Mutating a nanobody against a PqqD family chaperone

The target is a PqqD family peptide modification chaperone from Alphaproteobacteria, possibly a single domain of it, and the binder is a nanobody. All structures here are computed, as is every gain, loss or lack of change; none is measured.

Target sequence: MTEFFSFVSKAEKIRCRPEEAGNHLLYNPRTDLLHIVDLRGKQIFDLCDGRAIDDVVREGCALFEGTASTVAAQQVLDFLCALKRRDLVVMR

Starting nanobody: QVQLQESGGGLVQAGGSLRLSCAVSGSISSLNHMGWYRQAPGKQREFVASIFGPDWTFYRDSVKGRFTISRDNAKNTVYLQMNSLKPEDTAVYYCNARRAISVNSGAEIEYWGQGTQVTVSS

This is the structural model for those sequences.
């Protein structure tokens, strides 16, 4: 990632439906792709409401039990990048 | 292996109706996201409608209210009911089958039928 972004929001018109075991489906109408996320992934996605990426990382790290803070932070960042690559969030 | 066979295309007057069918054979248990795309000559293939599981449906805006996607689990068949057809709906219609994937997946496994021609005369 060669660009720096400060804020993250859900992309427009993403549809969501719960599934078993806390999993969720996210549908992107621009790609016609369905993505499955686990409960932690859904919780991180829900934090993407236009708030600062640093806040999403900090709050997302709290969802990891028994994980070193630097490892948890990197996992949240990697997940946000994956969401951006799938056009499920927008960053600015 | 998974095979998709479309049928139901043809020539119809504007305002008319057609029902497309997509019969699915092979190992389909993980391919629960099925849909219809179309391609007119000289244009890119475009999304028309899709269905996940029995009843979660998605539509291109220009077909909402005119087209209905559905599936018959007993026949392993997906349908596209097309009403109020317009000349701009003229295209080859392709059936497609996929599965839900994680956000980190590198590649998606998908299957396509060979297409069925729909021609809407004015």
């Amino acid at each position: 990632m060669t660009e720096f972004f400060s804020f993250v929001s859900k992309a427009e018109k993403i549809r969501c439906r719960p599934e078993e075991a806390g999993n969720h489906l996210l549908y992107n109408p621009r790609t016609d792709l369905l993505h499955i996320v686990d409960l932690r992934g859904k919780q991180i996605f829900d934090l993407c409401d236009g708030r600062a990426i640093d806040d999403v990382v900090r709050e997302g790290c709290a969802l990891f039990e028994g994980t070193a803070s630097t490892v948890a932070a990197q996992q949240v960042l990697d997940f946000l990048c994956a969401l951006k690559r799938r056009d499920l969030v927008v960053m600015r | 292996q998974v095979q998709l066979q479309e049928s139901g295309g043809g020539l119809v007057q504007a305002g008319g109706s057609l029902r497309l069918s997509c019969a699915v054979s092979g190992s389909i248990s993980s391919l629960n996201h099925m849909g219809w795309y179309r391609q007119a000559p000289g244009k890119q293939r475009e999304f028309v409608a899709s269905i996940f599981g029995p009843d979660w449906t998605f539509y291109r805006d220009s077909v909402k209210g005119r087209f209905t996607i559905s599936r018959d689990n007993a026949k392993n068949t997906v349908y596209l009911q097309m009403n109020s057809l317009k000349p701009e709906d003229t295209a080859v219609y392709y059936c497609n089958a996929r599965r839900a994937i994680s956000v980190n997946s590198g590649a998606e496994i998908e299957y396509w039928g060979q297409g069925t021609q729909v021609t809407v005369s004015s």

Numbering runs sequentially along each chain, not by an antibody scheme. The nanobody's CDR2 lies on the target's strands, with Phe52, Trp56 and Phe58 covering a patch that includes target Arg15, Leu25, Tyr27 and Leu34. Binder His33, Tyr37, Ser50 and Arg98 hydrogen bond to target Asp32. In CDR3, Ile101 pairs its backbone with target Leu34 and Ile36, while Val103 reaches the helical residues Phe79, Ala82 and Leu83. Each mutant is compared with the reference, the best design so far, beginning with this one.

F58W/V103I is predicted to diminish binding. Binder Trp58 still lies against target Arg15 and Tyr27, Ile103 keeps the partners of Val103, and binder His33 newly touches target Leu33. The contacts do not explain the decline, though either larger side chain may fit less comfortably.

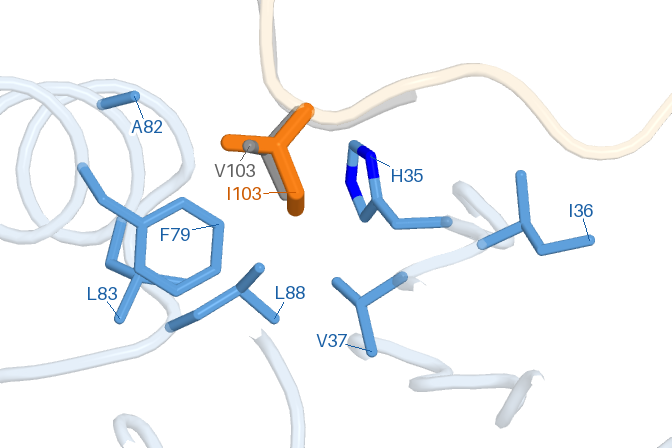
V103I beside target His35, Val37, Phe79 and Leu83, with the old side chain gray, the new one orange and target residues blue. Here and below, any dashes link polar atoms that lie close in one sampled model; the text goes by what most predictions agree on, which may be fewer bonds.

F52Y/R98K/E108L is predicted to be advantageous and becomes the reference. Binder Tyr52 stays on target Leu25 and Leu34, and Lys98 preserves the salt bridge to target Asp32. Leu108 replaces a charged side chain against target Leu33, plausibly a better match for that nonpolar neighbor. Binder Ala100, Ile101 and Val103 also gain contacts along the target strand. No single mutation can take the credit.

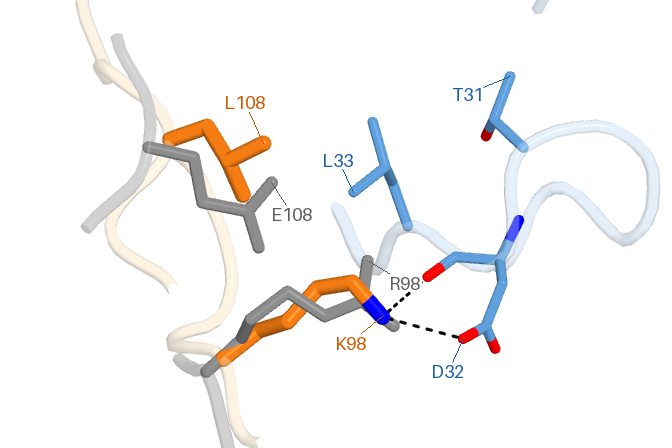
R98K and E108L near target Thr31, Asp32 and Leu33.

With F58I/K98L, the modelled interaction gets much weaker, and no reliable pose emerges. Leucine cannot replace the salt bridge from binder Lys98 to target Asp32, and isoleucine lacks the flat ring that Phe58 lays against target Arg15 and Tyr27. Either loss could be responsible.

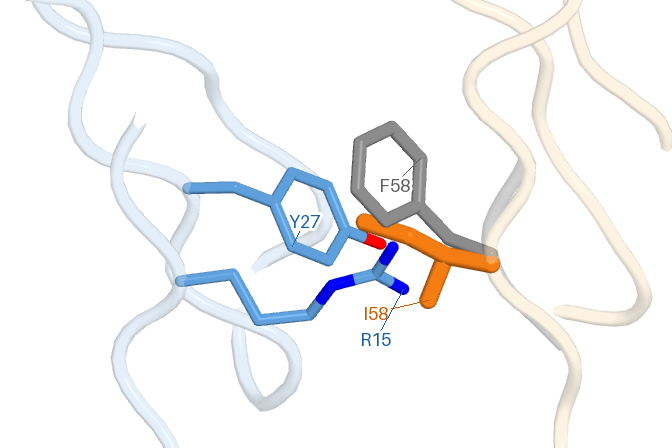
F58I laid onto the earlier design's pose, beside target Arg15 and Tyr27.

Y52L/F58L is expected to be a weaker binder. Binder Leu52 trades target Leu25 for Tyr27, and Leu58 loses target Arg15. Binder Trp56 also leaves target Leu25 and Leu34 and touches Tyr27. The CDR2 rings seem to support one another in a way that leucines do not reproduce.

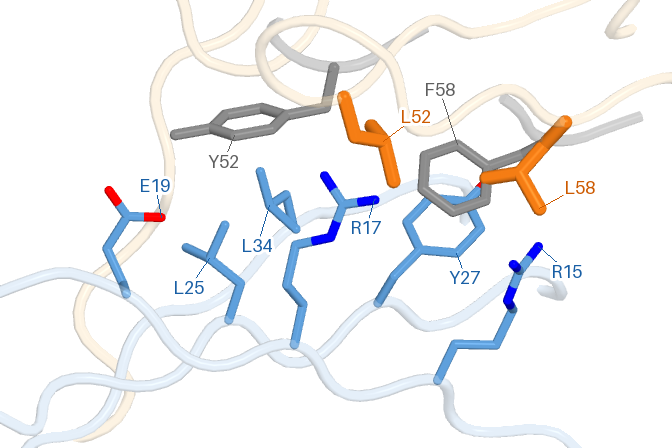
Y52L and F58L among target Arg15, Leu25, Tyr27 and Leu34.

S50G/S102R/G106H is predicted to be neutral, so the reference stays. Binder Gly50 gives up the hydrogen bond to target Asp32. Arg102 and His106 only graze the target and lose their backbone hydrogen bonds to its Arg86, although binder Ser105 picks one up. Binder Ile101 and Val103 shed some strand contacts too. These interactions may be dispensable, or their loss may be offset.

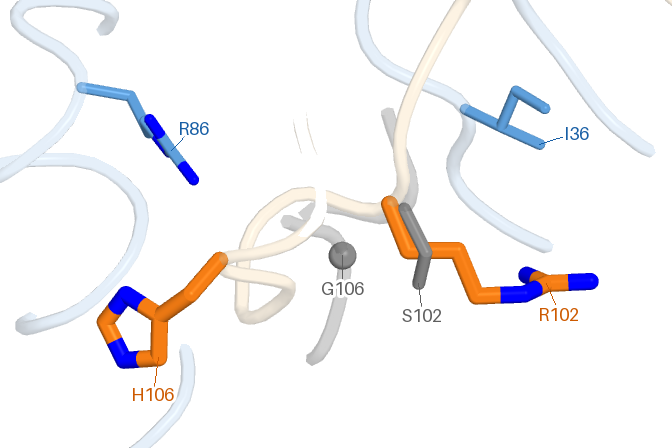
S102R and G106H near target Ile36 and Arg86.

A100V is predicted to boost binding and is carried forward. Binder Ala100 touches target Leu34 and Ile36, and valine extends this to Leu25 and His35. As the only mutation, it accounts for the gain, probably because its extra methyl groups fill spare room on a largely hydrophobic surface.

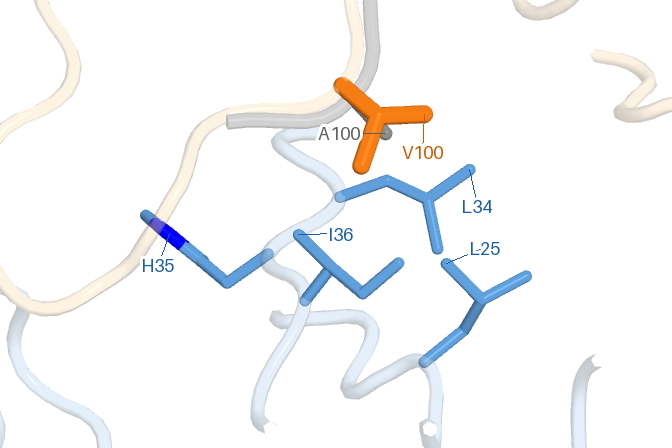
A100V against target Leu25, Leu34, His35 and Ile36.

For S102I/N104S, the modelled interaction gets stronger, making this the new reference. Binder Ile102 keeps the backbone hydrogen bond to target Arg86 and adds nonpolar packing on Ile36. Ser104, like the asparagine before it, only brushes the target's helix. The new packing is the more visible explanation, but the mutations are not tested separately.

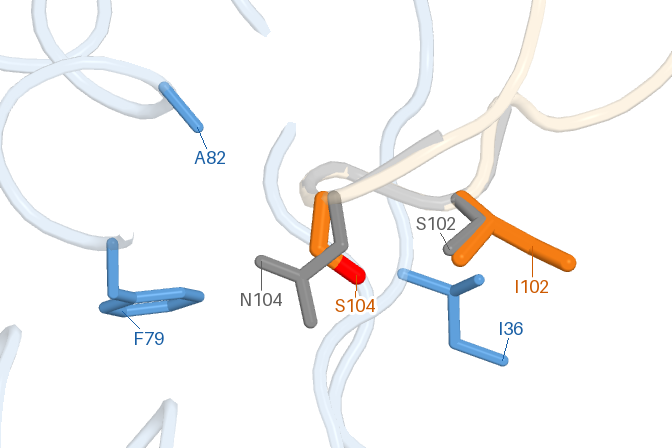
N104S and S102I near target Ile36, Phe79 and Ala82.

W56V/F58M/L108V is predicted to be severely damaging and yields no dependable pose. In the reference, binder Trp56 spans target Arg15, Cys16, Arg17, Leu25 and Leu34, far more than valine could cover. The mutant also removes the Phe58 ring and shortens the side chain facing target Leu33, so the blame may be shared.

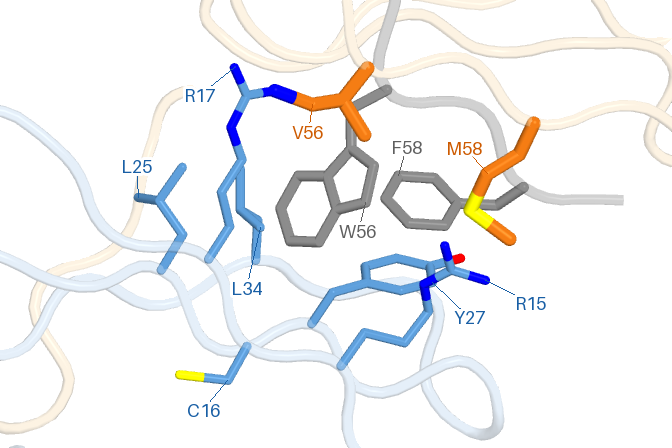
W56V and F58M with target Arg15, Cys16, Arg17, Leu25, Tyr27 and Leu34.

I102V is predicted to be tolerated, with no real change, and the reference keeps isoleucine. Binder Val102 retains both the packing on target Ile36 and the backbone hydrogen bond to Arg86. Isoleucine's extra carbon appears to add little here.

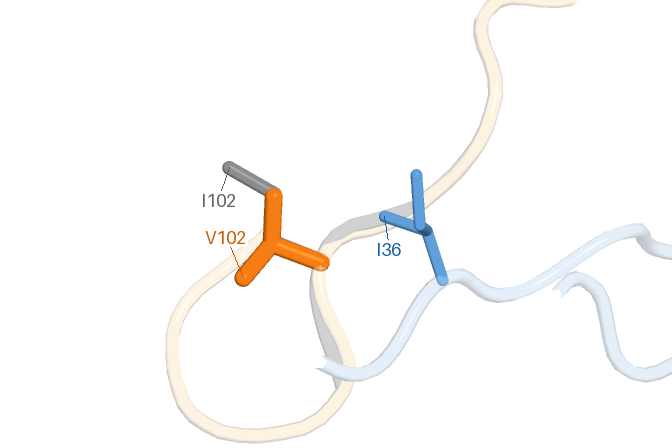
I102V beside target Ile36.

W56G/S105R is expected to be a much weaker binder. Binder Gly56 makes no lasting contact where tryptophan covered a broad patch. Elsewhere, binder Tyr37 stops packing on target Asp32, Val100 leaves target Leu25, and Tyr52 loses a hydrogen bond that it makes to target Glu19 in the current reference. Position 105 merely skims target Arg86 as either serine or arginine, so the missing tryptophan is the likelier cause.

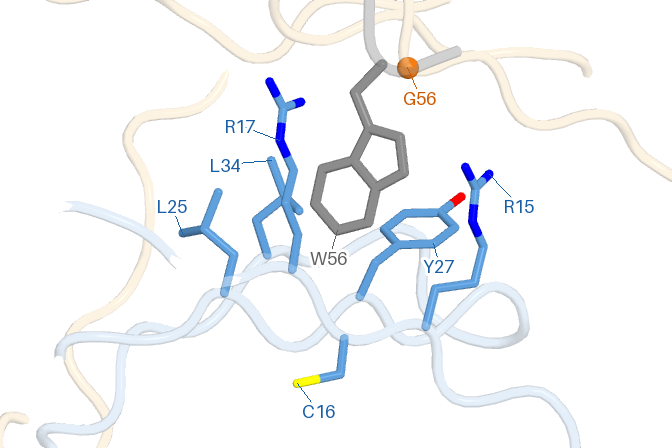
W56G facing target Arg15, Cys16, Arg17, Leu25 and Leu34.

H33Q/S104I/S105T is predicted to be deleterious. Binder Gln33 still hydrogen bonds to target Asp32, now to its backbone as well, but lacks the histidine's packing on Asp32 and Leu33. Ile104 gains contact with target Phe79, and Thr105 remains peripheral. The lost ring may matter more than the added contacts, though the mutations cannot be disentangled.

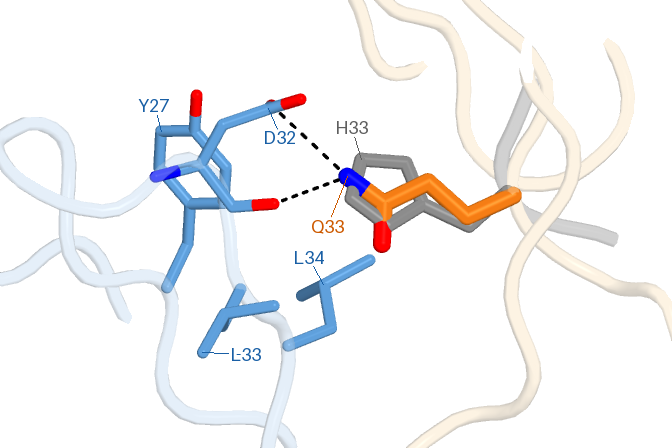
H33Q near target Tyr27, Asp32, Leu33 and Leu34.

F58Y/V100Y/V103I is predicted to diminish binding sharply, leaving the pose uncertain. Tyrosine may be too bulky for the space that binder Val100 fills against target Leu25, Leu34, His35 and Ile36. However, the mutant also enlarges positions 58 and 103, a combination already predicted to be unfavorable in F58W/V103I.

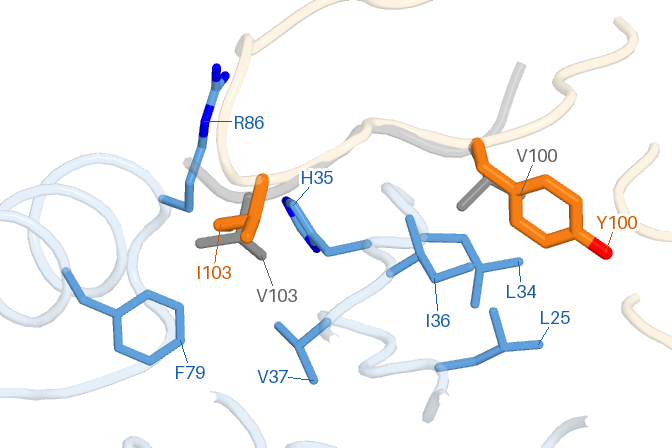
V103I and V100Y among target Leu25, Leu34, His35, Ile36, Val37 and Phe79.

With I101V/I102L, the modelled interaction gets weaker. Binder Val101 keeps its backbone pairing but no longer reaches target Leu33, and binder Val103 loses its backbone hydrogen bond to target Ile36. Leu102 makes the same contacts as isoleucine. This points toward the shortening at 101, although leucine's different branching could also disturb the loop.

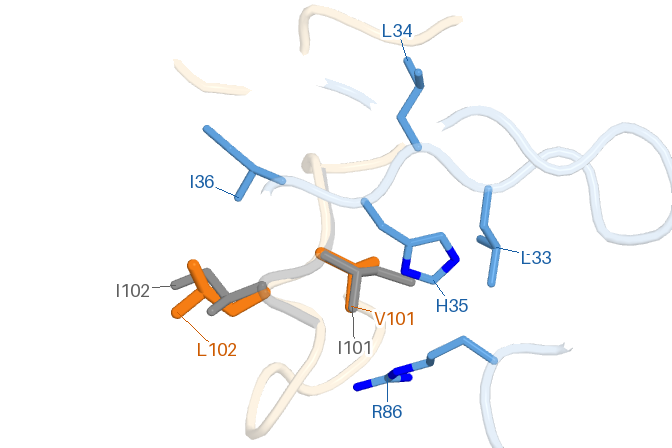
I101V and I102L along target Leu33 to Ile36, with Arg86 nearby.

L31F/Y52F/K98R is predicted to be strongly deleterious. Binder Phe52 has no hydroxyl to offer target Glu19, while Arg98 keeps the lysine's contacts and position 31 has no stable target contact before or after. Binder His33 loses its hydrogen bond to target Asp32, and Val100 and Leu108 come away from target Leu25 and Leu33, respectively. The result is consistent with a preference for Tyr52 and Lys98, but Phe31 could be acting indirectly through CDR1.

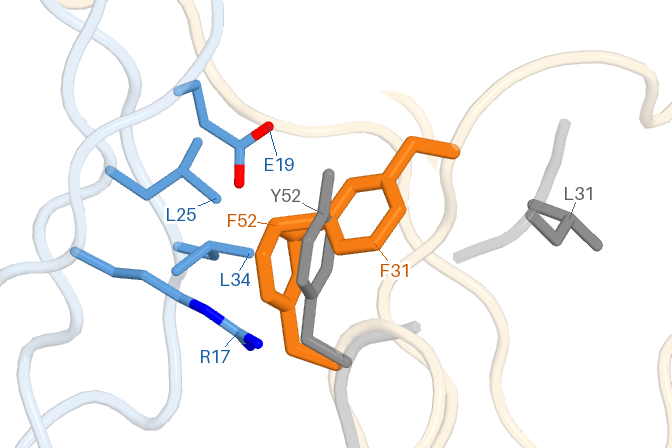
Y52F and L31F, shown with target Arg17, Glu19, Leu25 and Leu34.

H33R/K98E/I102L is expected to be a far weaker binder, and no convincing pose is found. Glu98 puts a negative charge where the binder's lysine paired with target Asp32, making repulsion a likely factor. Arginine may also be too long to take over from binder His33, and any effect of Leu102 is hidden.

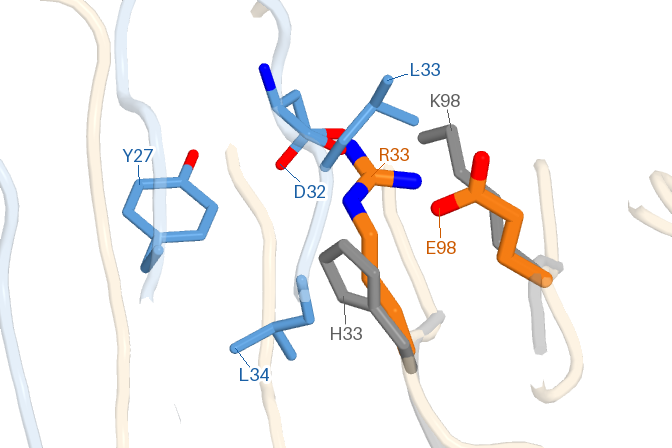
H33R and K98E laid onto the earlier design's pose, near target Asp32, Leu33 and Leu34.

S50E is predicted to be highly damaging on its own, with no settled pose. Binder Ser50 hydrogen bonds to target Asp32, and glutamate would bring both bulk and a like charge to that spot. Since the mutant carrying glycine here is predicted to be neutral, crowding or repulsion is a better explanation than the lost hydrogen bond.

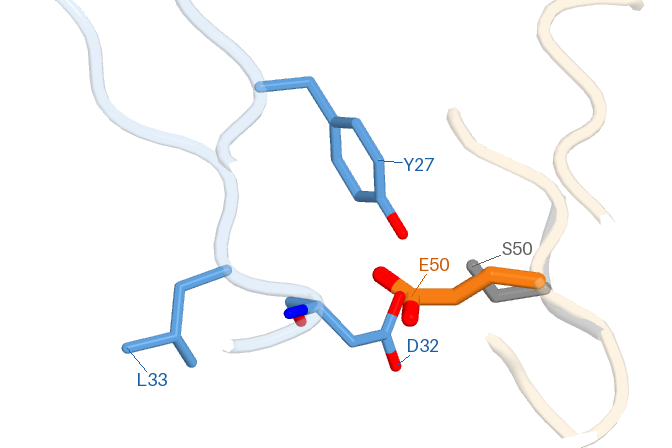
S50E laid onto the earlier design's pose, beside target Tyr27, Asp32 and Leu33.

The best design overall carries F52Y/R98K/A100V/S102I/N104S/E108L. It is expected to be a much stronger binder than the starting nanobody, and its interface is modelled with confidence.

Final nanobody: QVQLQESGGGLVQAGGSLRLSCAVSGSISSLNHMGWYRQAPGKQREFVASIYGPDWTFYRDSVKGRFTISRDNAKNTVYLQMNSLKPEDTAVYYCNAKRVIIVSSGALIEYWGQGTQVTVSS

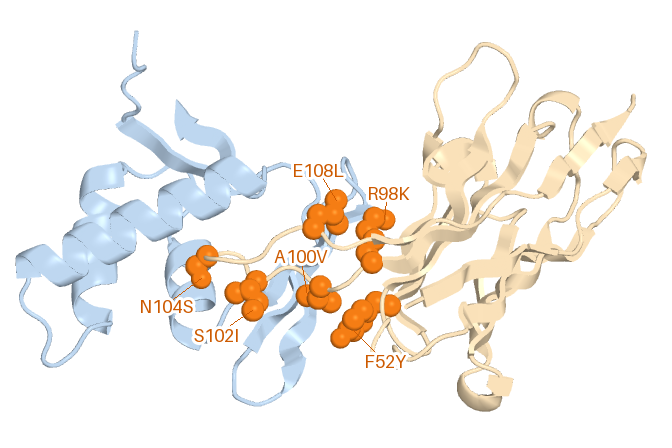
The whole final complex, with the target pale blue, the binder pale orange and side chains that differ from the start as orange spheres.

The predictions favor a binder that surrounds target Asp32 with hydrogen bond donors and a positive charge, here His33, Tyr37, a small residue at 50, and Lys98. They favor aromatic CDR2 side chains across target Arg15, Leu25, Tyr27 and Leu34: Tyr52, which can also reach target Glu19, Trp56 and Phe58. Along the target strand from Leu33 to Val37, they favor CDR3 backbone pairing backed by modest hydrophobic side chains, namely Val100, Ile101, isoleucine or valine at 102, Val103 toward the helix, and Leu108.

The predictions argue against acidic residues near target Asp32, stripping the CDR2 rings, shortening Ile101, and enlarging Val100 or Val103. Of these warnings, only the one against glutamate at 50 rests on a lone mutation; the others are inferred from combined mutants.